# Mutating a nanobody against a DUF6292 domain-containing protein

Target, a DUF6292 domain-containing protein from Amycolatopsis: MESGFGEAVIRGLHRYVRSVINELGIRGDAFYAQLEPTAGAYIALDRRLPDHPDQDVALVWDERYGWSVALETNSSEDLVMVAYHGLEILPSPAAVAAFTREVWATENASRSSAAPAGIRENDVTLAERLTGYLRPVMVISPHEAAGPRGSRSPSA

Starting nanobody, numbered sequentially along the chain: QVQLQESGGGLEQAGDSLRLSCAASGLTPYIYRSGWFRQAPGKEREFVAYINSFTGRTYYTNSVKGRFTISRDNAKNTVYLQMNSLKPEDTAVYYCARRSIFDSYHGGGGEVYWGQGTQVTVSS

Predicted structure:
Amino acid sequence: MESGFGEAVIRGLHRYVRSVINELGIRGDAFYAQLEPTAGAYIALDRRLPDHPDQDVALVWDERYGWSVALETNSSEDLVMVAYHGLEILPSPAAVAAFTREVWATENASRSSAAPAGIRENDVTLAERLTGYLRPVMVISPHEAAGPRGSRSPSA
Amino acid sequence: QVQLQESGGGLEQAGDSLRLSCAASGLTPYIYRSGWFRQAPGKEREFVAYINSFTGRTYYTNSVKGRFTISRDNAKNTVYLQMNSLKPEDTAVYYCARRSIFDSYHGGGGEVYWGQGTQVTVSS
Repeated sequence: MESGFGEAVIRGLHRYVRSVINELGIRGDAFYAQLEPTAGAYIALDRRLPDHPDQDVALVWDERYGWSVALETNSSEDLVMVAYHGLEILPSPAAVAAFTREVWATENASRSSAAPAGIRENDVTLAERLTGYLRPVMVISPHEAAGPRGSRSPSA
Repeated sequence: QVQLQESGGGLEQAGDSLRLSCAASGLTPYIYRSGWFRQAPGKEREFVAYINSFTGRTYYTNSVKGRFTISRDNAKNTVYLQMNSLKPEDTAVYYCARRSIFDSYHGGGGEVYWGQGTQVTVSS
């Protein structure tokens, strides 16, 4: 019943995560994303944190807590959370990249290593925002600014 | 449901090689950190090797570096441990394990899936 809707949402999540990867400037799209059992994404990063030179780093997103920077452990028990973005569930790709750079520069003093409360969006709103990443970016030229928004633009 | 099945254990002489396999069902191969642990009689279980099944990055405890190789075949949802230059000290029950990266880590550990174990015995 929802397979077509879920398919669009997962494609949207993939587009969003790829946009984050592009903003980070990293090669080799070593990421995974899923909607079930919970919506999430995992990006394996090639760089290690200056304060943790012996641990691989991941950038992790999930539907409850948003983006975080995490350390891999050799015990396979838990990821160790370094910092959460903490402000919203689905920041722009540029905002995620800026957050990531803050963590590497150790300029993340305003961010917590504890999971943020109250930033989760309901499933419908999240799904709509994710599927929004499938739509072409609407560019309003100065010559088109007077037109009504209801005019159909060519879609790809 | 989730099932992990080890195979390939047995009796070997020191210096020989052995390959362990761990086949999984009920799991996607991309969201798990997969590893091998071992437990000798009277000792605590210890980490041997793990692989991030998504990236292929590998990690080893010092005592097996250069002798053991962990690998994966994501199409078969299987993780392998190639054990070369076996020593009597490698004698143990070997367990494969997988841990989802999407379980909650926000103040607690996630679920670890374990196999039943396979015995490896190395005689001098």

All structures and binding outcomes here are computational predictions, and none has been measured.

## Round 1: I101L and F102D

The I101L and F102D mutations in the binder's CDR3 compromise predicted affinity. In the starting design, I101 touches target Y42, while F102 lies against target Y32, Q34, G40, A41 and Y42. The variant cannot be placed reliably. A short, charged aspartate plausibly suits this aromatic patch poorly, though I101L may contribute.

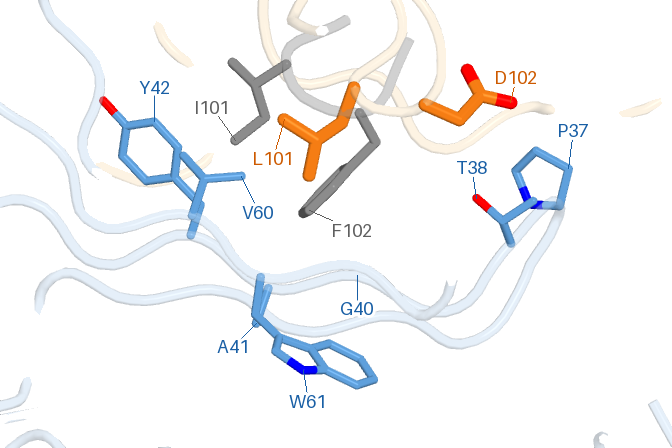
Binder F102D and I101L near target G40, A41 and Y42, with old side chains gray, new ones orange and target residues blue. Throughout, dashed lines are the polar contacts of just the one model drawn; the text follows the consensus of the predictions, so the two can differ.

## Round 2: I31V and F54I

According to the prediction, I31V and F54I make the binder better at holding the target. In CDR1, V31 keeps the contact with target Y32. In CDR2, I54 meets target A30, F31, Y32 and Y42, as phenylalanine did, so a ring seems unnecessary there. Binder R33 also gains a contact with target L79. This variant becomes the parent sequence.

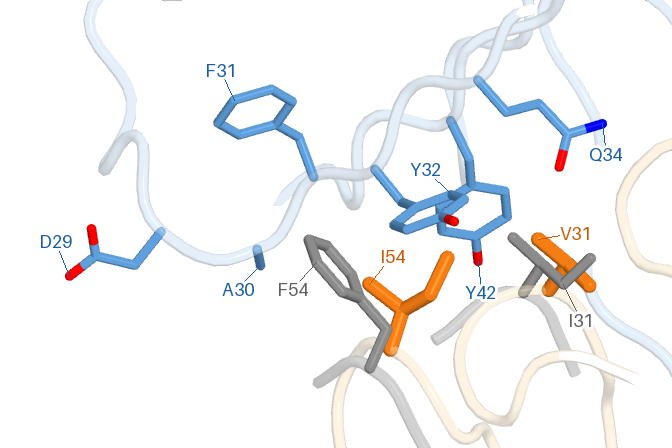
Binder F54I and I31V with target A30, F31, Y32 and Y42.

## Round 3: S34T and I54Y

The S34T and I54Y variant is predicted to engage the target less strongly than the parent sequence, and its position is uncertain. Binder S34, in CDR1, has no steady target contact. Tyrosine at 54 may bring an unwelcome hydroxyl to a patch that accepts phenylalanine and isoleucine, but the two effects cannot be separated.

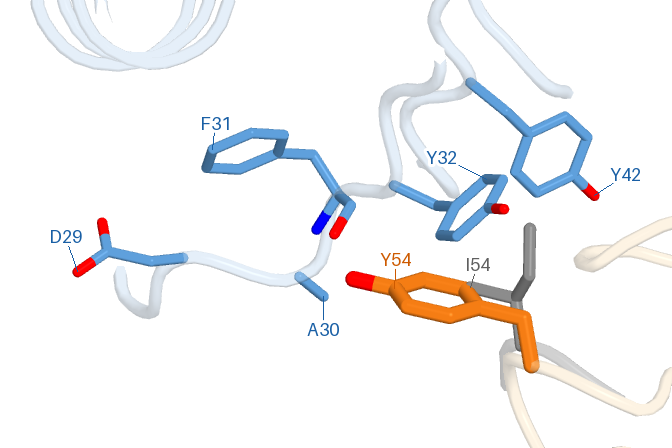
Binder I54Y near target A30, F31, Y32 and Y42.

## Round 4: R57Y

The R57Y mutation in CDR2 lowers computed affinity. Binder R57 forms a salt bridge with target D56, whereas tyrosine only grazes target R48 and D56. Contacts of binder R33 with target L79 and binder Y50 with target S75 also disappear. Losing the positive charge beside an acidic loop is the likely cost.

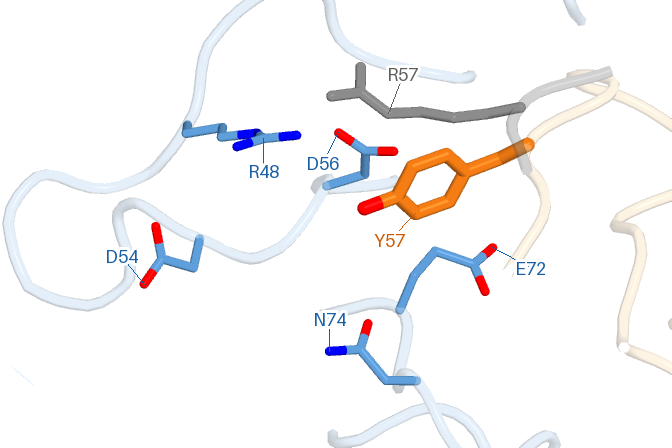
Binder R57Y with target R48, D54 and D56.

## Round 5: T55E and G108D

In the model, T55E and G108D leave the binder worse at holding the target. In CDR2, E55 rests against target A44, which threonine only brushed. In CDR3, D108 forms a salt bridge with target R64, replacing the glycine's backbone hydrogen bond to target D78. Extra negative charge on a largely acidic surface may outweigh these new contacts.

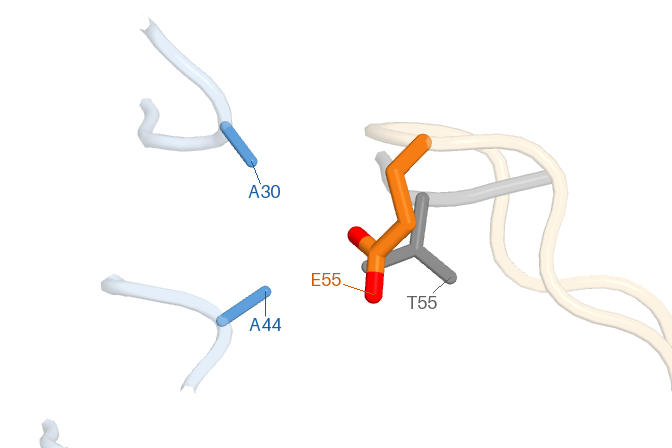
Binder T55E with target A30 and A44.

## Round 6: T55V

The T55V variant is expected to engage the target less strongly than the parent sequence. Valine makes nonpolar contacts with target A30 and A44, but binder R33 loses target L79, and binder R99 loses its hydrogen bond to the backbone of target S76. Because valine and threonine are similar in size, the missing hydroxyl may matter, although the contacts do not show how.

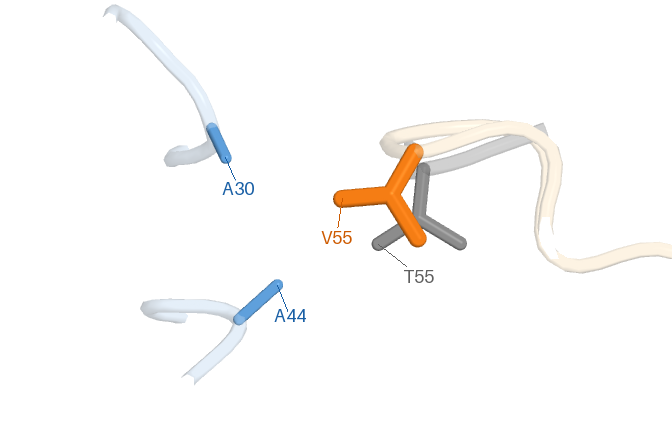
Binder T55V beside target A30 and A44.

## Round 7: R33N, R99I and I101L

The R33N, R99I and I101L mutations reduce predicted affinity, leaving no dependable model of the complex. In the parent sequence, binder R33 (CDR1) and R99 (CDR3) hydrogen-bond to the backbone of target E77 and S76, respectively, and R99 pairs with target D78. Removing both arginines may loosen the grip on this acidic loop, though I101L also alters a contact with target Y42.

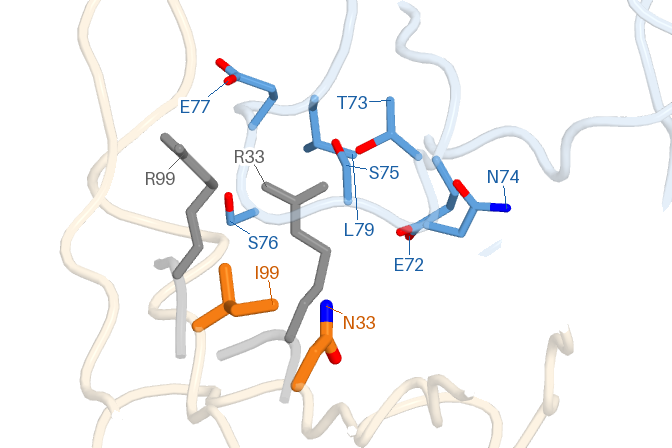
Binder R99I and R33N near the target stretch from E72 to E77.

## Round 8: Y50L, T55M and H106W

According to the prediction, Y50L, T55M and H106W make the binder far worse at holding the target. In the parent sequence, Y50 in CDR2 hydrogen-bonds to target E72, H106 in CDR3 hydrogen-bonds to target D62 and Y84, and T55 skims target A44. Leucine has no hydroxyl to offer, and tryptophan is much bulkier than histidine. With no trustworthy placement for the variant, the cause remains open.

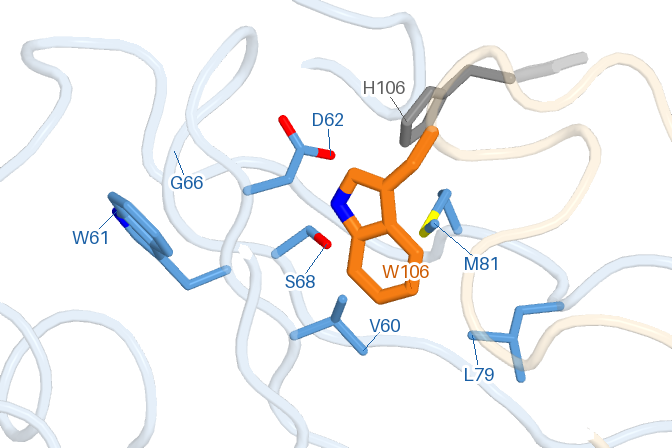
Binder H106W, overlaid on the earlier design's pose, near target V60, W61 and D62.

## Round 9: T55M and I101M

The T55M and I101M variant engages the target less strongly than the parent sequence in the calculation. Binder M55 reaches target A44 and D56, and M101 retains target Y42. However, binder R33 loses target L79 and binder Y50 loses target S75. Once again, added contact at position 55 brings no net benefit.

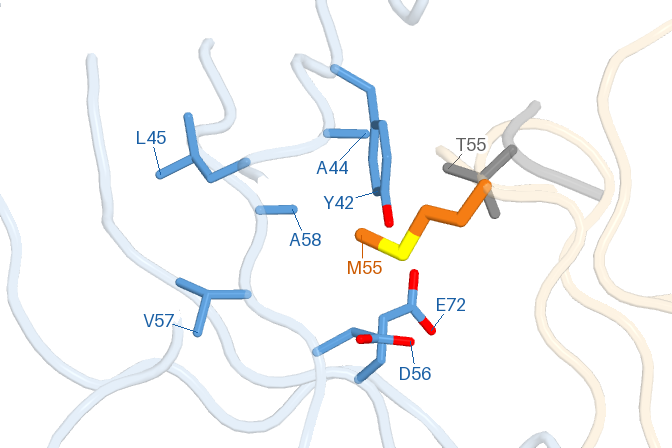
Binder T55M with target A44, L45 and D56.

## Round 10: Y105E

The Y105E mutation in CDR3 boosts predicted affinity and is carried forward. The parent's tyrosine has no steady contact, while glutamate forms a salt bridge with target R64 and a backbone hydrogen bond to target Y65.

The binder also shifts. Its Y32 meets target Y42, and its R33 and Y50 hydrogen-bond to the backbone of target T73. Meanwhile, binder V31 leaves target Y32, and R33 leaves target E77 and L79. The gain could reflect the charge pair, the new seating or both.

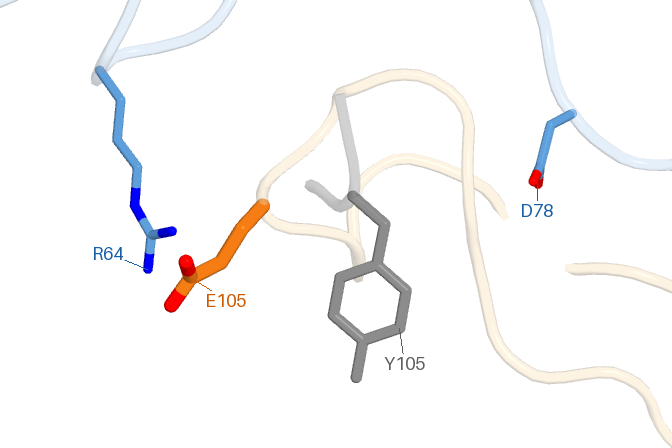
Binder Y105E with target R64 and D78.

## Round 11: R99F and H106N

As modelled, R99F and H106N make the binder better at holding the target, and both enter the parent sequence. Binder F99 rests against target S76, giving up arginine's bonds to target E77 and D78. Neither histidine nor asparagine at 106 has a steady contact in this pose.

Binder R33 regains the backbone of target E77 but loses a salt bridge to target E72, and binder Y59 meets target D56. The bonds from binder E105 to target R64 and binder Y50 to target T73 vanish. These exchanges do not readily explain the improvement.

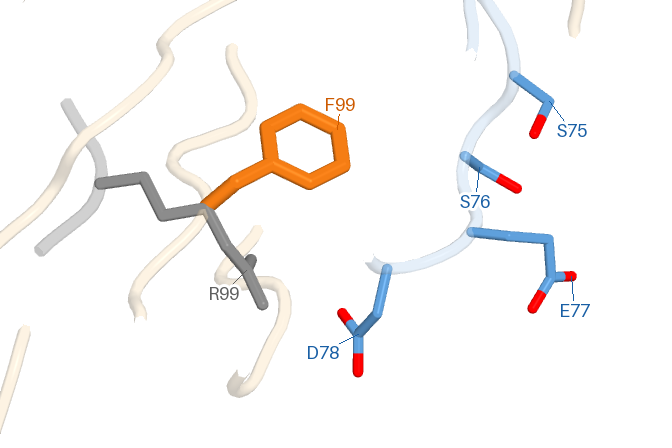
Binder R99F beside target S75, S76, E77 and D78.

## Round 12: F102W, S104Y and G108L

The F102W, S104Y and G108L variant is predicted to engage the target less strongly than the parent sequence. Within CDR3, Y104 gains target P37, and L108 settles against target D62 and Y65. W102 keeps target Y32, Q34, G40 and A41 but loses Y42, V60 and D62, suggesting that the larger ring fits less well. The other mutations may share the cost.

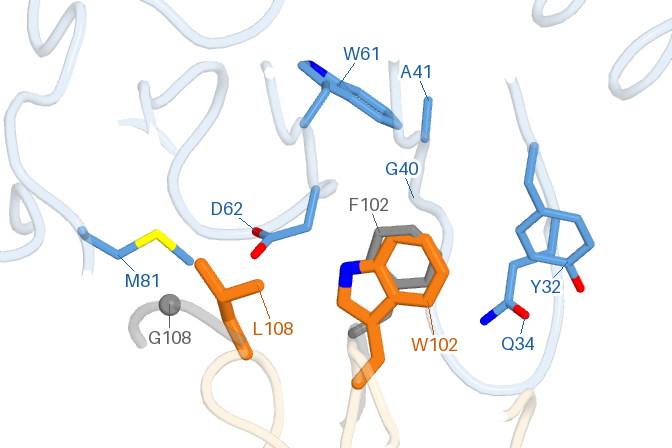
Binder F102W and G108L with target Y32, Q34, G40, A41 and D62.

## Round 13: Y50N and F99L

The Y50N and F99L mutations weaken computed affinity. Binder N50 hydrogen-bonds to the backbone of target N74, a residue the tyrosine leaned against. L99 only brushes target E77, whereas phenylalanine lay against target S76. Neighbouring contacts rearrange, with binder R33 trading target E77 for E72. The smaller side chains may cover this target loop less effectively than the rings.

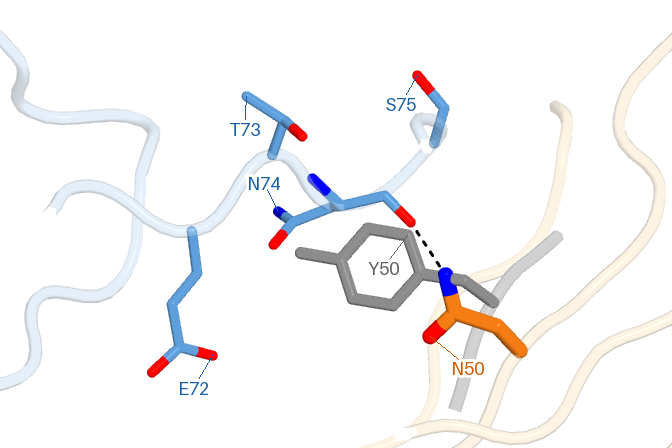
Binder Y50N with target E72, T73, N74 and S75.

## Round 14: N52R, S104P and G110S

According to the prediction, N52R, S104P and G110S make the binder better at holding the target, and all are kept. In CDR2, N52 hydrogen-bonded to target Y42 and E72. Arginine retains the Y42 bond, forms salt bridges with target D56 and E72, touches A44, and hydrogen-bonds to the backbone of L45 and V57. Its long, positive side chain seems well matched to this site.

In CDR3, P104 meets target P37, where serine had no steady contact, and S110 hydrogen-bonds to target D78, which glycine only grazed. Binder Y50 also moves from target N74 to D56. No variant isolates any one mutation's share.

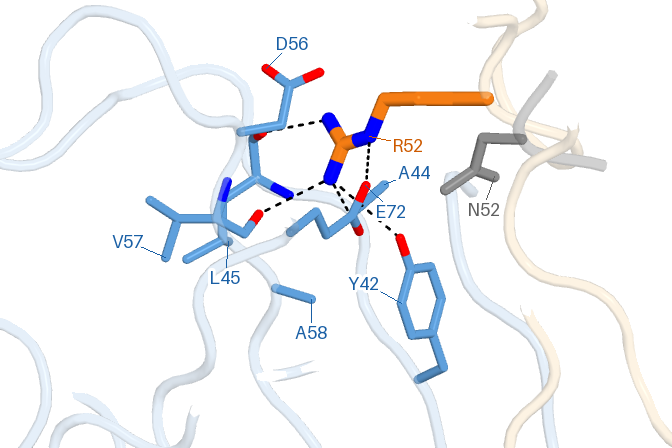
Binder N52R among target Y42, A44, L45, D56, V57 and E72.

## Round 15: Y30G and F102S

The Y30G and F102S variant is expected to engage the target far less strongly than the parent sequence. In CDR1, the ring of Y30 lay against target Y32 and Y42, while glycine offers only a backbone hydrogen bond to target Y32. Binder S102 touches target P37 and abandons the broad patch that phenylalanine covered. Binder I54 and I101 pick up target Y42, apparently without making up for the lost rings.

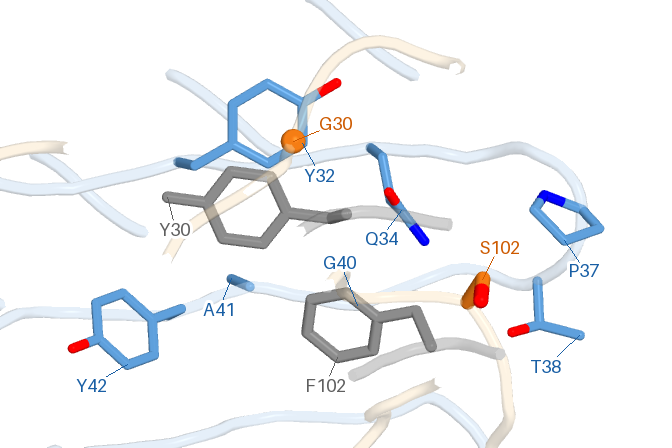
Binder F102S and Y30G near target Y32, Q34, P37 and Y42.

## Round 16: Y32F, Y59M and E111R

The Y32F, Y59M and E111R mutations leave predicted affinity about the same, so the parent sequence stays. In CDR1, F32 keeps the tyrosine's contacts with target Y42, E72 and L79, suggesting that the hydroxyl is dispensable. In CDR2, M59 firms up a faint contact with target D54. In CDR3, R111 loses the backbone hydrogen bond to target D78 and forms no salt bridge in return.

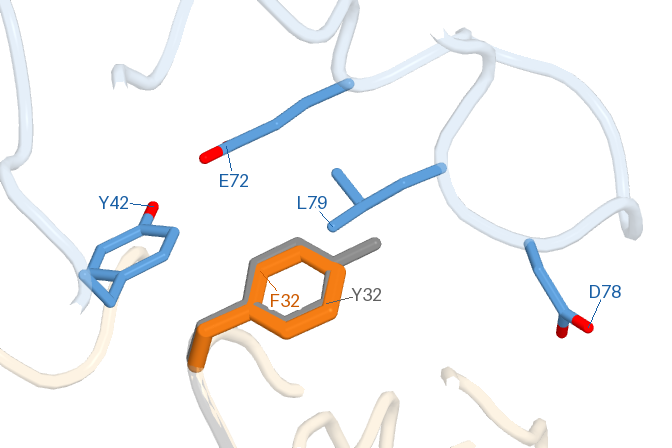
Binder Y32F with target Y42, E72 and L79.

## Round 17: R33S, R57H and F102E

In the model, R33S, R57H and F102E make the binder far worse at holding the target, and no reliable pose emerges. In the parent sequence, R33 touches target E72 and hydrogen-bonds to the backbone of target T73, while R57 now only skims target D46. Shortening R33 and putting a charge in place of F102's ring are plausible causes, though neither is tested alone.

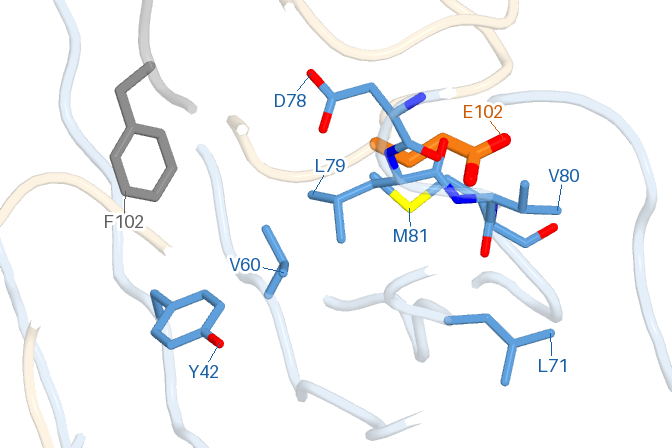
Binder F102E, overlaid on the earlier design's pose, near target Y42, V60 and L79.

## The final design

The best design comes from round 14 and carries I31V, N52R, F54I, R99F, S104P, Y105E, H106N and G110S. It is predicted to bind far better than the starting nanobody, with a confidently modelled interface.

Final sequence: QVQLQESGGGLEQAGDSLRLSCAASGLTPYVYRSGWFRQAPGKEREFVAYIRSITGRTYYTNSVKGRFTISRDNAKNTVYLQMNSLKPEDTAVYYCARFSIFDPENGGGSEVYWGQGTQVTVSS

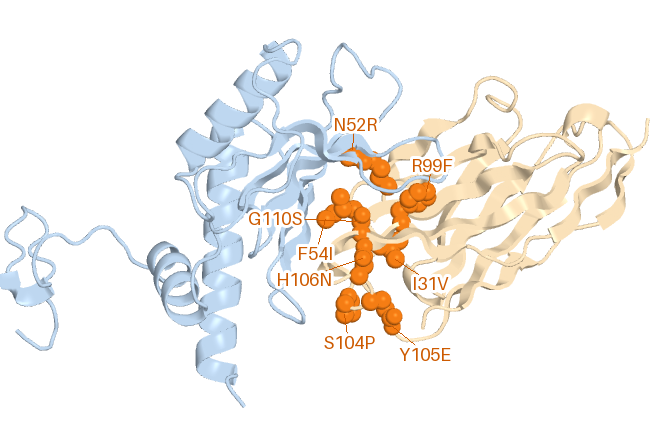
The whole final complex, with the target pale blue, the binder pale orange and side chains that differ from the start as orange spheres.

## What this target wants from a binder

The predictions favor nonpolar cover over the target's strands. Binder F102 spans target Y32, Q34, G40, A41, Y42 and V60. Aromatic rings at binder 30 and 32 meet target Y42, I54 covers target A30 and F31, and I101 touches target V60 and L79.

Around this patch, they favor positive charges and hydrogen-bond donors facing acidic residues. Binder R52 bridges target D56 and E72, R33 holds target E72 and T73, Y50 bonds to target R48 and D56, and S110 bonds to target D78. Binder P104 adds a compact contact with target P37, and framework residues F37, F47 and W114 line the target loop from N74 to S76. Glutamate at binder 105 is favored too, although its salt bridge does not persist.

The predictions argue against replacing binder F102, T55, R33 or Y50, since every variant that does so fares worse, and against tyrosine at 57. Only T55V and R57Y show these costs in isolation, so the other warnings are less certain. Extra contacts alone do not ensure better predicted binding, especially when established ones are lost elsewhere.